A binder for this site has to solve two problems at once: how does it satisfy a surface crowded with negative charge while also covering the greasy patches in between? An acid left without a partner is costly, and so is a charge pressed against grease.

The target is the UPF0178 protein E7547_10240 from Oscillospiraceae.

Target sequence: MKIIIDADACPVVDIAVGIAKERNLECILVCDNTHFIQKDGAVTVIVDKGADSADCKIANLTEKSDVVITQDYGLAALVLGKGGKALNQNGLIYTDANIENLLFTRFIGKKERMAGNRTKGPKKRTAQNDADFIKAFNLCLDCN
Starting binder, 67 residues: QRREEIFREAARIVRYLMRRAKRLGFSKEEREEVFDYAKRLAKRKLRENGVDDLIEALLRSIRRYLQ

This is the structural model for those sequences.
Amino acid sequence: MKIIIDADACPVVDIAVGIAKERNLECILVCDNTHFIQKDGAVTVIVDKGADSADCKIANLTEKSDVVITQDYGLAALVLGKGGKALNQNGLIYTDANIENLLFTRFIGKKERMAGNRTKGPKKRTAQNDADFIKAFNLCLDCN
Amino acid sequence: QRREEIFREAARIVRYLMRRAKRLGFSKEEREEVFDYAKRLAKRKLRENGVDDLIEALLRSIRRYLQ
Repeated sequence: MKIIIDADACPVVDIAVGIAKERNLECILVCDNTHFIQKDGAVTVIVDKGADSADCKIANLTEKSDVVITQDYGLAALVLGKGGKALNQNGLIYTDANIENLLFTRFIGKKERMAGNRTKGPKKRTAQNDADFIKAFNLCLDCN
Repeated sequence: QRREEIFREAARIVRYLMRRAKRLGFSKEEREEVFDYAKRLAKRKLRENGVDDLIEALLRSIRRYLQ
């Protein structure tokens, strides 16, 4: 089991790497921009920006029982299809049910459930956001 | 009408996932795994909306997306 992080604009990299170190798990950070992210306890993979390059790398690295951290529910669906687990930075564990609903909303262009919500694109995280992620991440890791 | 919409939405889930897997360069084996998963999602969509009787027709309709 390894942890693969879609690291561009990911606010939980330090938390996830820390937990991976505590559990002695391999941790891979995938970046598709020119900014280098280097963390003690993780291997950084840099891909050329554009054309799903990070998505492609994450998908190809993912094996059965791996855990992927990503905001991209389309990528998360493919991870689930390969027998992996996935969650986002806010502690949403991707399941068959919520992936289906996210894809349905995408097809009808419905964005209203985000329009009245203050959590859209938060720049400043709270302790609760981190706590929600930690709980979800440990659940994903414990169920192997 | 509504049943037909649910059927199309379920088929779109399969089409979306299969097209993305192909674009990302998945092997034939990996695309077969994704297809099996996508079928499960689409069948769940039909069951949750009370149109289980359309599952056989759905399976026939989506076969082309495995290509």

On the target, D52, D55, D72, D96 and E100 supply the negative charge; L78, L80, L103, F104 and F107 supply the grease; K82 is a lone positive charge among the contacts. The binder meets them with helix 1, helix 2 and the loop between.

The structures here, and every effect on binding, are computed by a prediction model, not measured at the bench. Whether any of these designs really binds is unknown.

## Step 1: positions 16, 20, 41 and 44

Does Y16F + R20N + L41G + R44Y make this binder a weaker binder of the target? Yes, much weaker, by prediction. In the best design so far, here the start, Y16 on helix 1 lies against target G74, L103 and F107, while R20 forms salt bridges with D55 and D72. On helix 2, L41 rests on D96 and R44 only grazes D96 and A97. The variant has no pose worth trusting, so its new contacts stay unknown. Perhaps uncharged N20 leaves two acids unanswered, but four edits share the loss. The start stands.

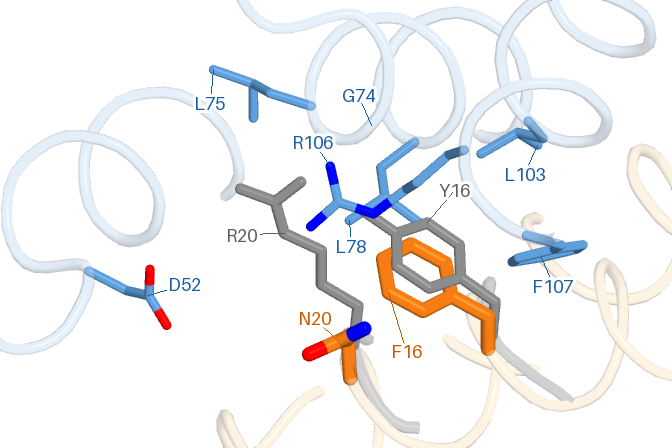
Y16F and R20N laid onto the earlier pose, near target D52, G74, L78, L103 and F107, with the old side chains gray, the new ones orange and the target's blue. Only one of the repeated predictions is pictured each time, with dashes for its possible hydrogen bonds; the description keeps to bonds found in a majority of the models.

## Step 2: positions 16, 23, 24 and 40

In what direction, if any, would Y16D + R23K + L24I + R40Y move binding to the target? Downward, the model predicts. On helix 1, R23 has a salt bridge with target D52, and L24 sits against D52, D55 and C56. R40, on helix 2, has no lasting contact. The new arrangement is too uncertain to read. One plausible culprit is D16, a charge placed where Y16 met greasy L103 and F107. None of the four edits is kept.

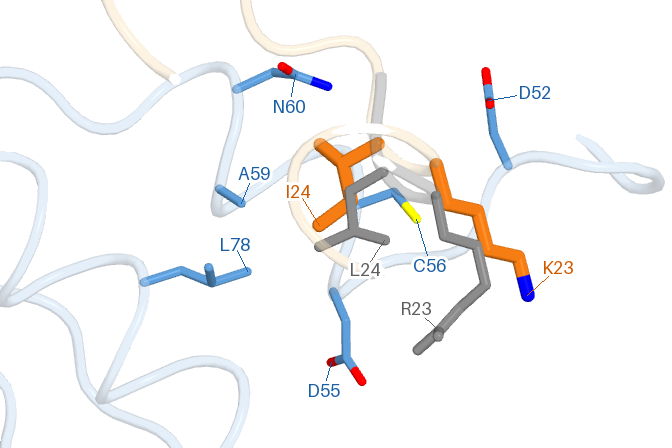
L24I and R23K beside target D52, D55, C56, A59, N60 and L78.

## Step 3: position 30

Would the E30D variant be a stronger or a weaker candidate for binding the target? Neither; it is predicted to be about equivalent. E30, on helix 2, touches target K82 and forms a salt bridge with it, and D30 does both as well. The likely reason is simple: aspartate is shorter by one carbon but carries the same charge. The start remains the best design so far, with E30.

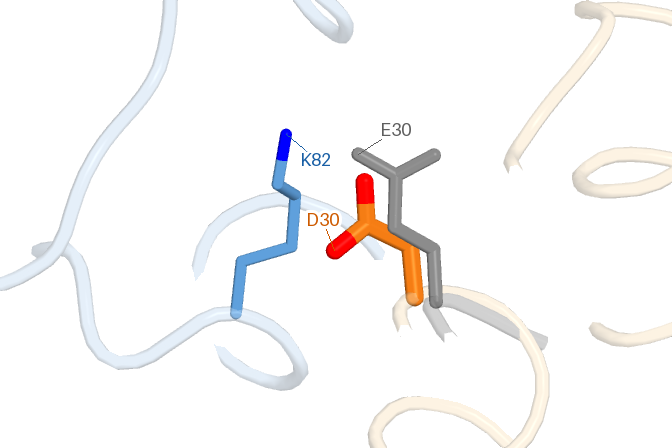
E30D facing target K82.

## Step 4: positions 20 and 37

Does R20S + Y37T make this binder a weaker binder of the target? Yes, and by a large predicted margin. R20 holds D55 and D72 and also covers G74 and L78. Y37, on helix 2, lies over L80, G81 and D96, with a hydrogen bond to D96. No reliable pose shows what replaces this. Both new side chains are small and uncharged, so they probably cover less and leave acids unpaired; which edit costs more is not separated. Neither is carried forward.

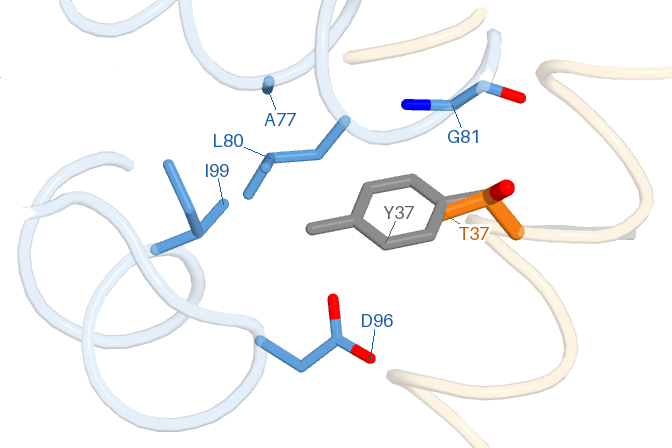
Y37T near target A77, L80, G81, D96 and I99.

## Step 5: positions 20, 26, 33 and 40

In what direction, if any, would R20H + F26Y + E33K + R40Q move binding to the target? Downward, by prediction. F26, in the loop, covers target A59, L78 and K82, and E33 on helix 2 brushes G81 and K82. The variant's pose is not dependable. H20 may be part of the trouble, since histidine is shorter than arginine and mostly uncharged at neutral pH, a poor match for D55 and D72. The start still leads.

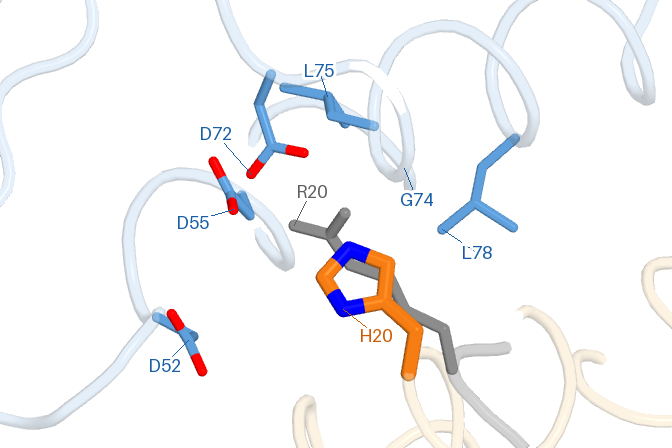
R20H near target D52, D55, D72, G74, L75 and L78.

## Step 6: positions 9, 12, 23 and 34

Would the E9S + R12P + R23D + V34F variant be a stronger or a weaker candidate for binding the target? Weaker, it seems from the model. On helix 1, E9 rests on F104 and R12 on F107; on helix 2, V34 touches L78. The replacements cannot be placed with confidence. D23 probably hurts, because it sets a negative charge where R23 had paired with D52. The other three edits may matter too, and all four are dropped.

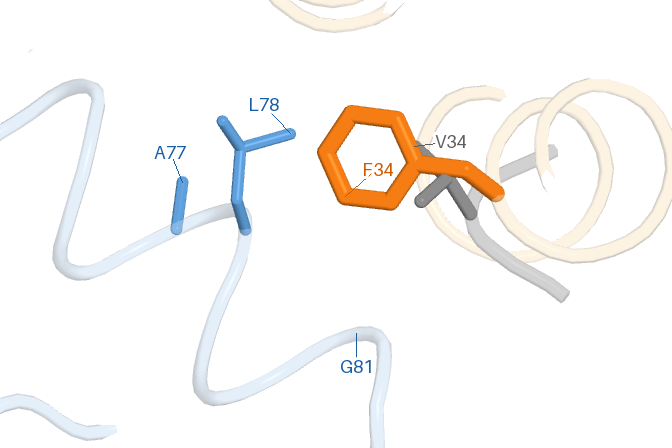
V34F near target A77, L78 and G81.

## Step 7: positions 9, 20, 24 and 37

Does E9Y + R20Y + L24S + Y37G make this binder a weaker binder of the target? Yes, far weaker, the model predicts. The edits replace contacts to F104, to the acids D55 and D72, to C56, and to L80 and D96. No trustworthy pose emerges. G37 has no side chain to offer L80 or D96, which may explain part of the loss, though the edits are not tested apart. The start is unchanged.

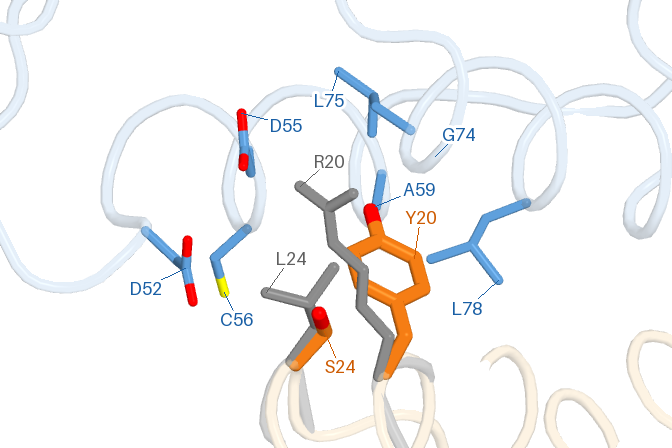
R20Y and L24S laid onto the earlier pose, near target D52, D55, C56, A59, G74 and L78.

## Step 8: positions 13 and 23

In what direction, if any, would I13T + R23E move binding to the target? Downward, in the prediction. I13, on helix 1, sits on target L103, and R23 pairs with D52. Where the new side chains go is unclear. E23 would likely repel D52 rather than attract it, but I13T shares the blame until tested without it. Neither edit stays.

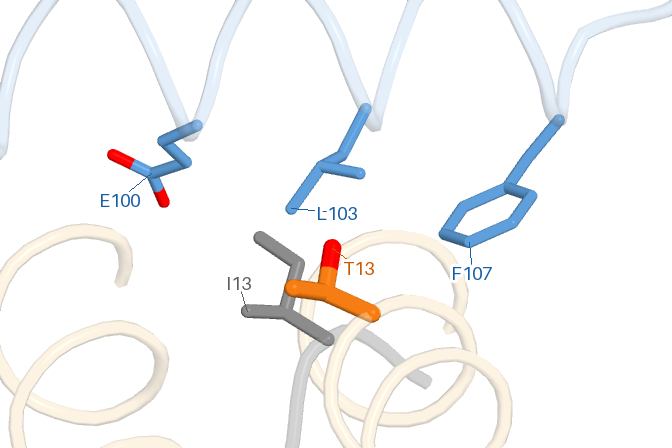
I13T near target E100, L103 and F107.

## Step 9: positions 12 and 26

Would the R12A + F26L variant be a stronger or a weaker candidate for binding the target? Stronger, it seems from the model. A12 gives up F107 and only skims I108; L26 keeps A59 but leaves L78 and K82. Elsewhere I13 reaches E100, the backbone of L24 hydrogen-bonds to N60, and L41 meets I99, while L17 leaves L78 and L24 leaves D52. Perhaps two smaller side chains let the binder settle differently. Both edits are carried forward together, their shares unknown.

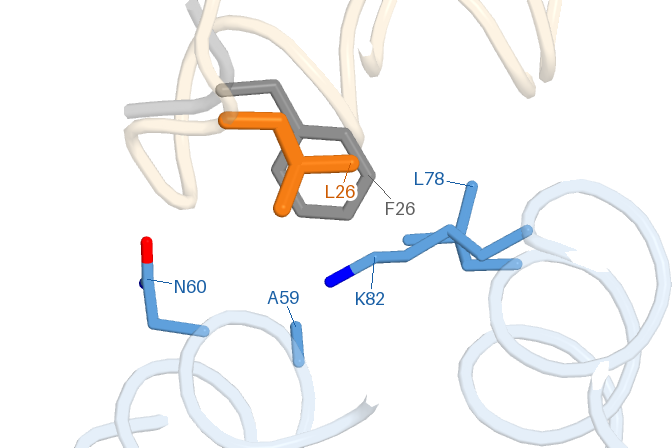
F26L near target A59, N60, L78 and K82.

## Step 10: positions 16 and 30

Does Y16F + E30R make this binder a weaker binder of the target? Yes, much weaker, by prediction. F16 keeps L103 and gains F107 and I108, but loses G74. R30 touches N60 and K82 and its side chain hydrogen-bonds to the backbone of A59. L24 regains D52 but its backbone loses N60; R20 leaves L78 and L26 leaves A59. The salt bridge to K82 is gone, and like charges now face each other there, a probable cost. The best design so far keeps Y16 and E30.

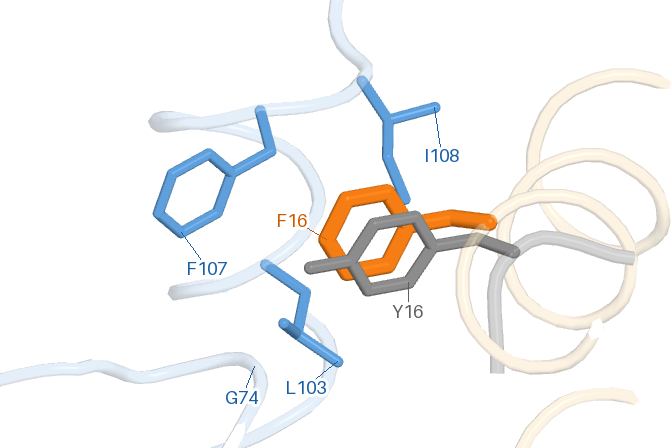
Y16F near target G74, L103, F107 and I108.

## Step 11: position 30 again

In what direction, if any, would E30D move binding to the target, now that A12 and L26 are in place? Upward, by a large predicted margin. D30 keeps both the contact and the salt bridge with K82, and the only listed gain is L24 touching D52. That is too little to explain so large a change. The same edit made almost no difference on the start, so its effect seems to depend on the surrounding design. D30 is carried forward.

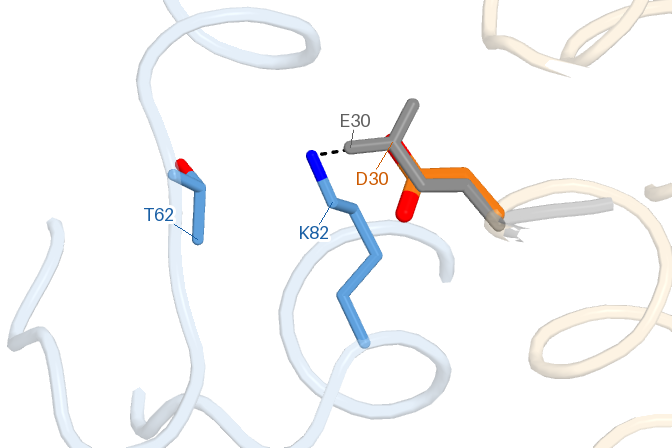
E30D near target T62 and K82, in the updated design.

## Step 12: positions 13 and 48

Would the I13T + E48D variant be a stronger or a weaker candidate for binding the target? Neither; the model rates it about equal. I13 now rests on E100 and F104, whereas T13 only brushes E100 and L103. On helix 2, E48 sits near E100, like charge to like charge, and D48 has no steady contact. Losing that repulsion may offset the lost grease. The best design so far keeps I13 and E48.

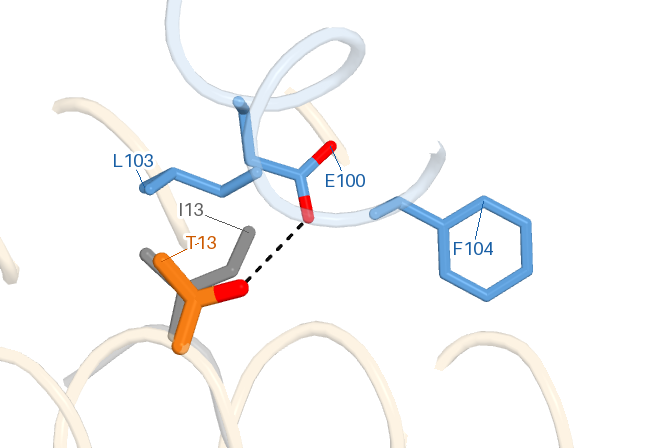
I13T near target E100, L103 and F104.

## Step 13: positions 9 and 40

Does E9N + R40Q make this binder a weaker binder of the target? No, binding is predicted to be about unchanged. N9 still rests on F104, and Q40 gives up only a faint touch on D96. With so little lost, a flat result is unsurprising. E9 and R40 stay.

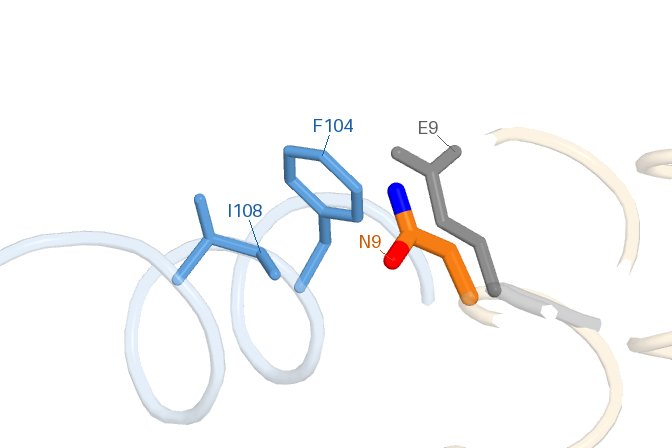
E9N near target F104 and I108.

## Step 14: positions 19, 24, 34 and 59

In what direction, if any, would R19K + L24F + V34I + L59V move binding to the target? Upward, the model predicts. F24 keeps D52, D55, C56 and the backbone hydrogen bond to N60, and adds A59 and L78. I34 keeps L78 and adds G81 and K82. R20 gains a salt bridge with D52. Positions 19 and 59, the latter on helix 3, have no steady contact before or after. The larger greasy side chains at 24 and 34 probably help, though they are not tested alone. All four edits are carried forward.

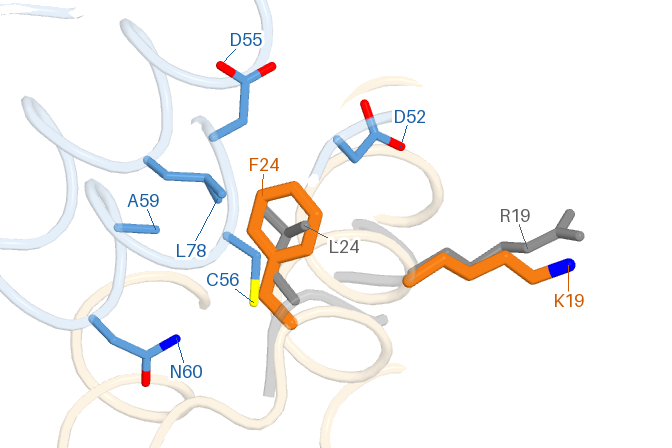
L24F and R19K near target D52, D55, C56, A59, N60 and L78.

## Step 15: positions 20, 26, 33 and 41

Would the R20K + L26W + E33A + L41R variant be a stronger or a weaker candidate for binding the target? Weaker, it seems, and by a wide predicted margin. R20 now pairs with D52, D55 and D72, L26 covers A59 and N60, and L41 covers D96 and I99. The variant's pose can't be relied on. K20 keeps the charge, but its smaller charged group may serve three acids less well; three other edits cloud the picture. The best design so far holds.

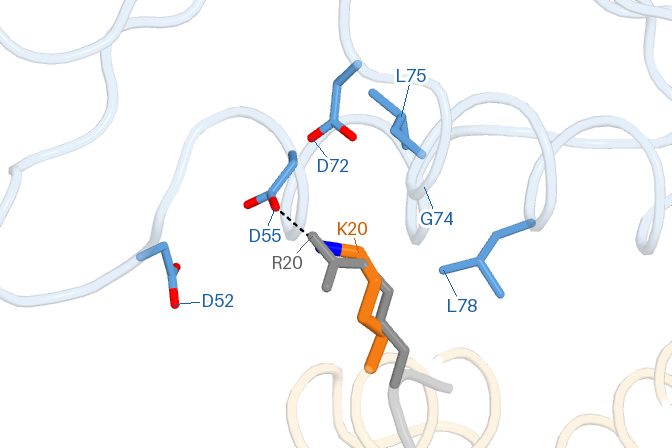
R20K near target D52, D55, D72, G74, L75 and L78.

## Step 16: positions 37 and 45

Does Y37K + K45N make this binder a weaker binder of the target? Yes, much weaker, by prediction. K37 stays on L80 and G81 and trades the hydrogen bond to D96 for a salt bridge. N45 hydrogen-bonds to E100 and touches F104, but the salt bridge K45 made with E100 is gone. E33 gains one with K64, and R44 leaves A97. Losing the charge pairing at E100 may matter, yet the contacts alone don't account for so large a drop. Y37 and K45 stay.

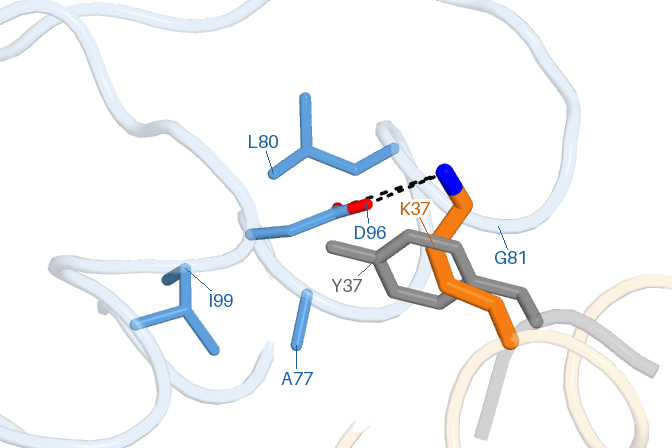
Y37K near target A77, L80, G81, D96 and I99.

## Step 17: positions 12, 21, 26 and 33

In what direction, if any, would A12L + A21L + L26F + E33Y move binding to the target? Downward, and far, the model predicts. A12 has no steady contact, A21 and E33 make only light ones, and L26 sits on A59 and N60. No firm pose shows the new contacts. All four edits add size, so crowding is a reasonable guess, with no single edit to blame. None is kept.

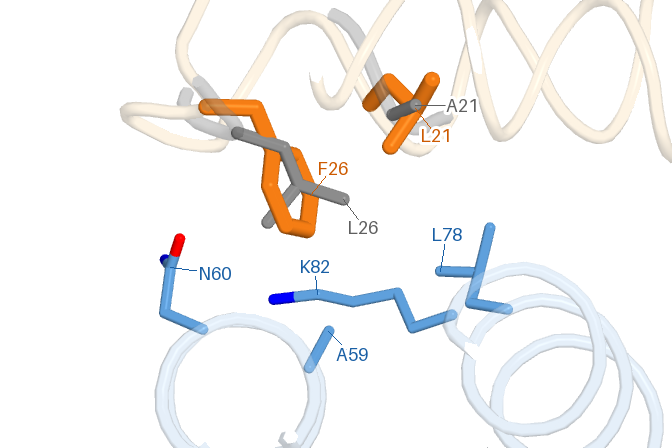
L26F and A21L near target A59, N60, L78 and K82.

## What the site asks for

The overall best is the design from step 14, which carries R12A + R19K + L24F + F26L + E30D + V34I + L59V and is predicted to bind far more strongly than the start.

Final sequence: QRREEIFREAAAIVRYLMKRAKRFGLSKEDREEIFDYAKRLAKRKLRENGVDDLIEALVRSIRRYLQ

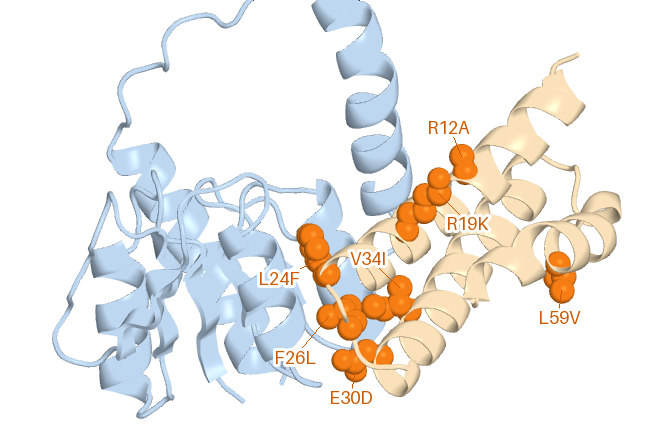
The whole final complex, target pale blue and binder pale orange, with the side chains that differ from the start as orange spheres.

So what do the predictions favor? First, positive charge facing the acids: R20 toward D52, D55 and D72, R23 toward D52, and K45 toward E100. Every replacement tried at these positions sits in a weaker variant, though always alongside other edits. Opposite K82 they favor an acid at 30, where D30 is neutral in one setting and strongly helpful in another.

Next, grease of the right size: F24 and I34 over L78, a compact L26 on A59, and L41 by D96 and I99. Y16 and Y37 combine an aromatic ring with a polar group, and no substitute for either appears in a stronger variant. Positions 9 and 13 look more forgiving, since E9N and I13T each appear in a variant predicted to be about equal.

What is best avoided? Acids at 23, facing D52; a positive charge at 30, facing K82; and, more tentatively, added bulk at 12, 21 and 26.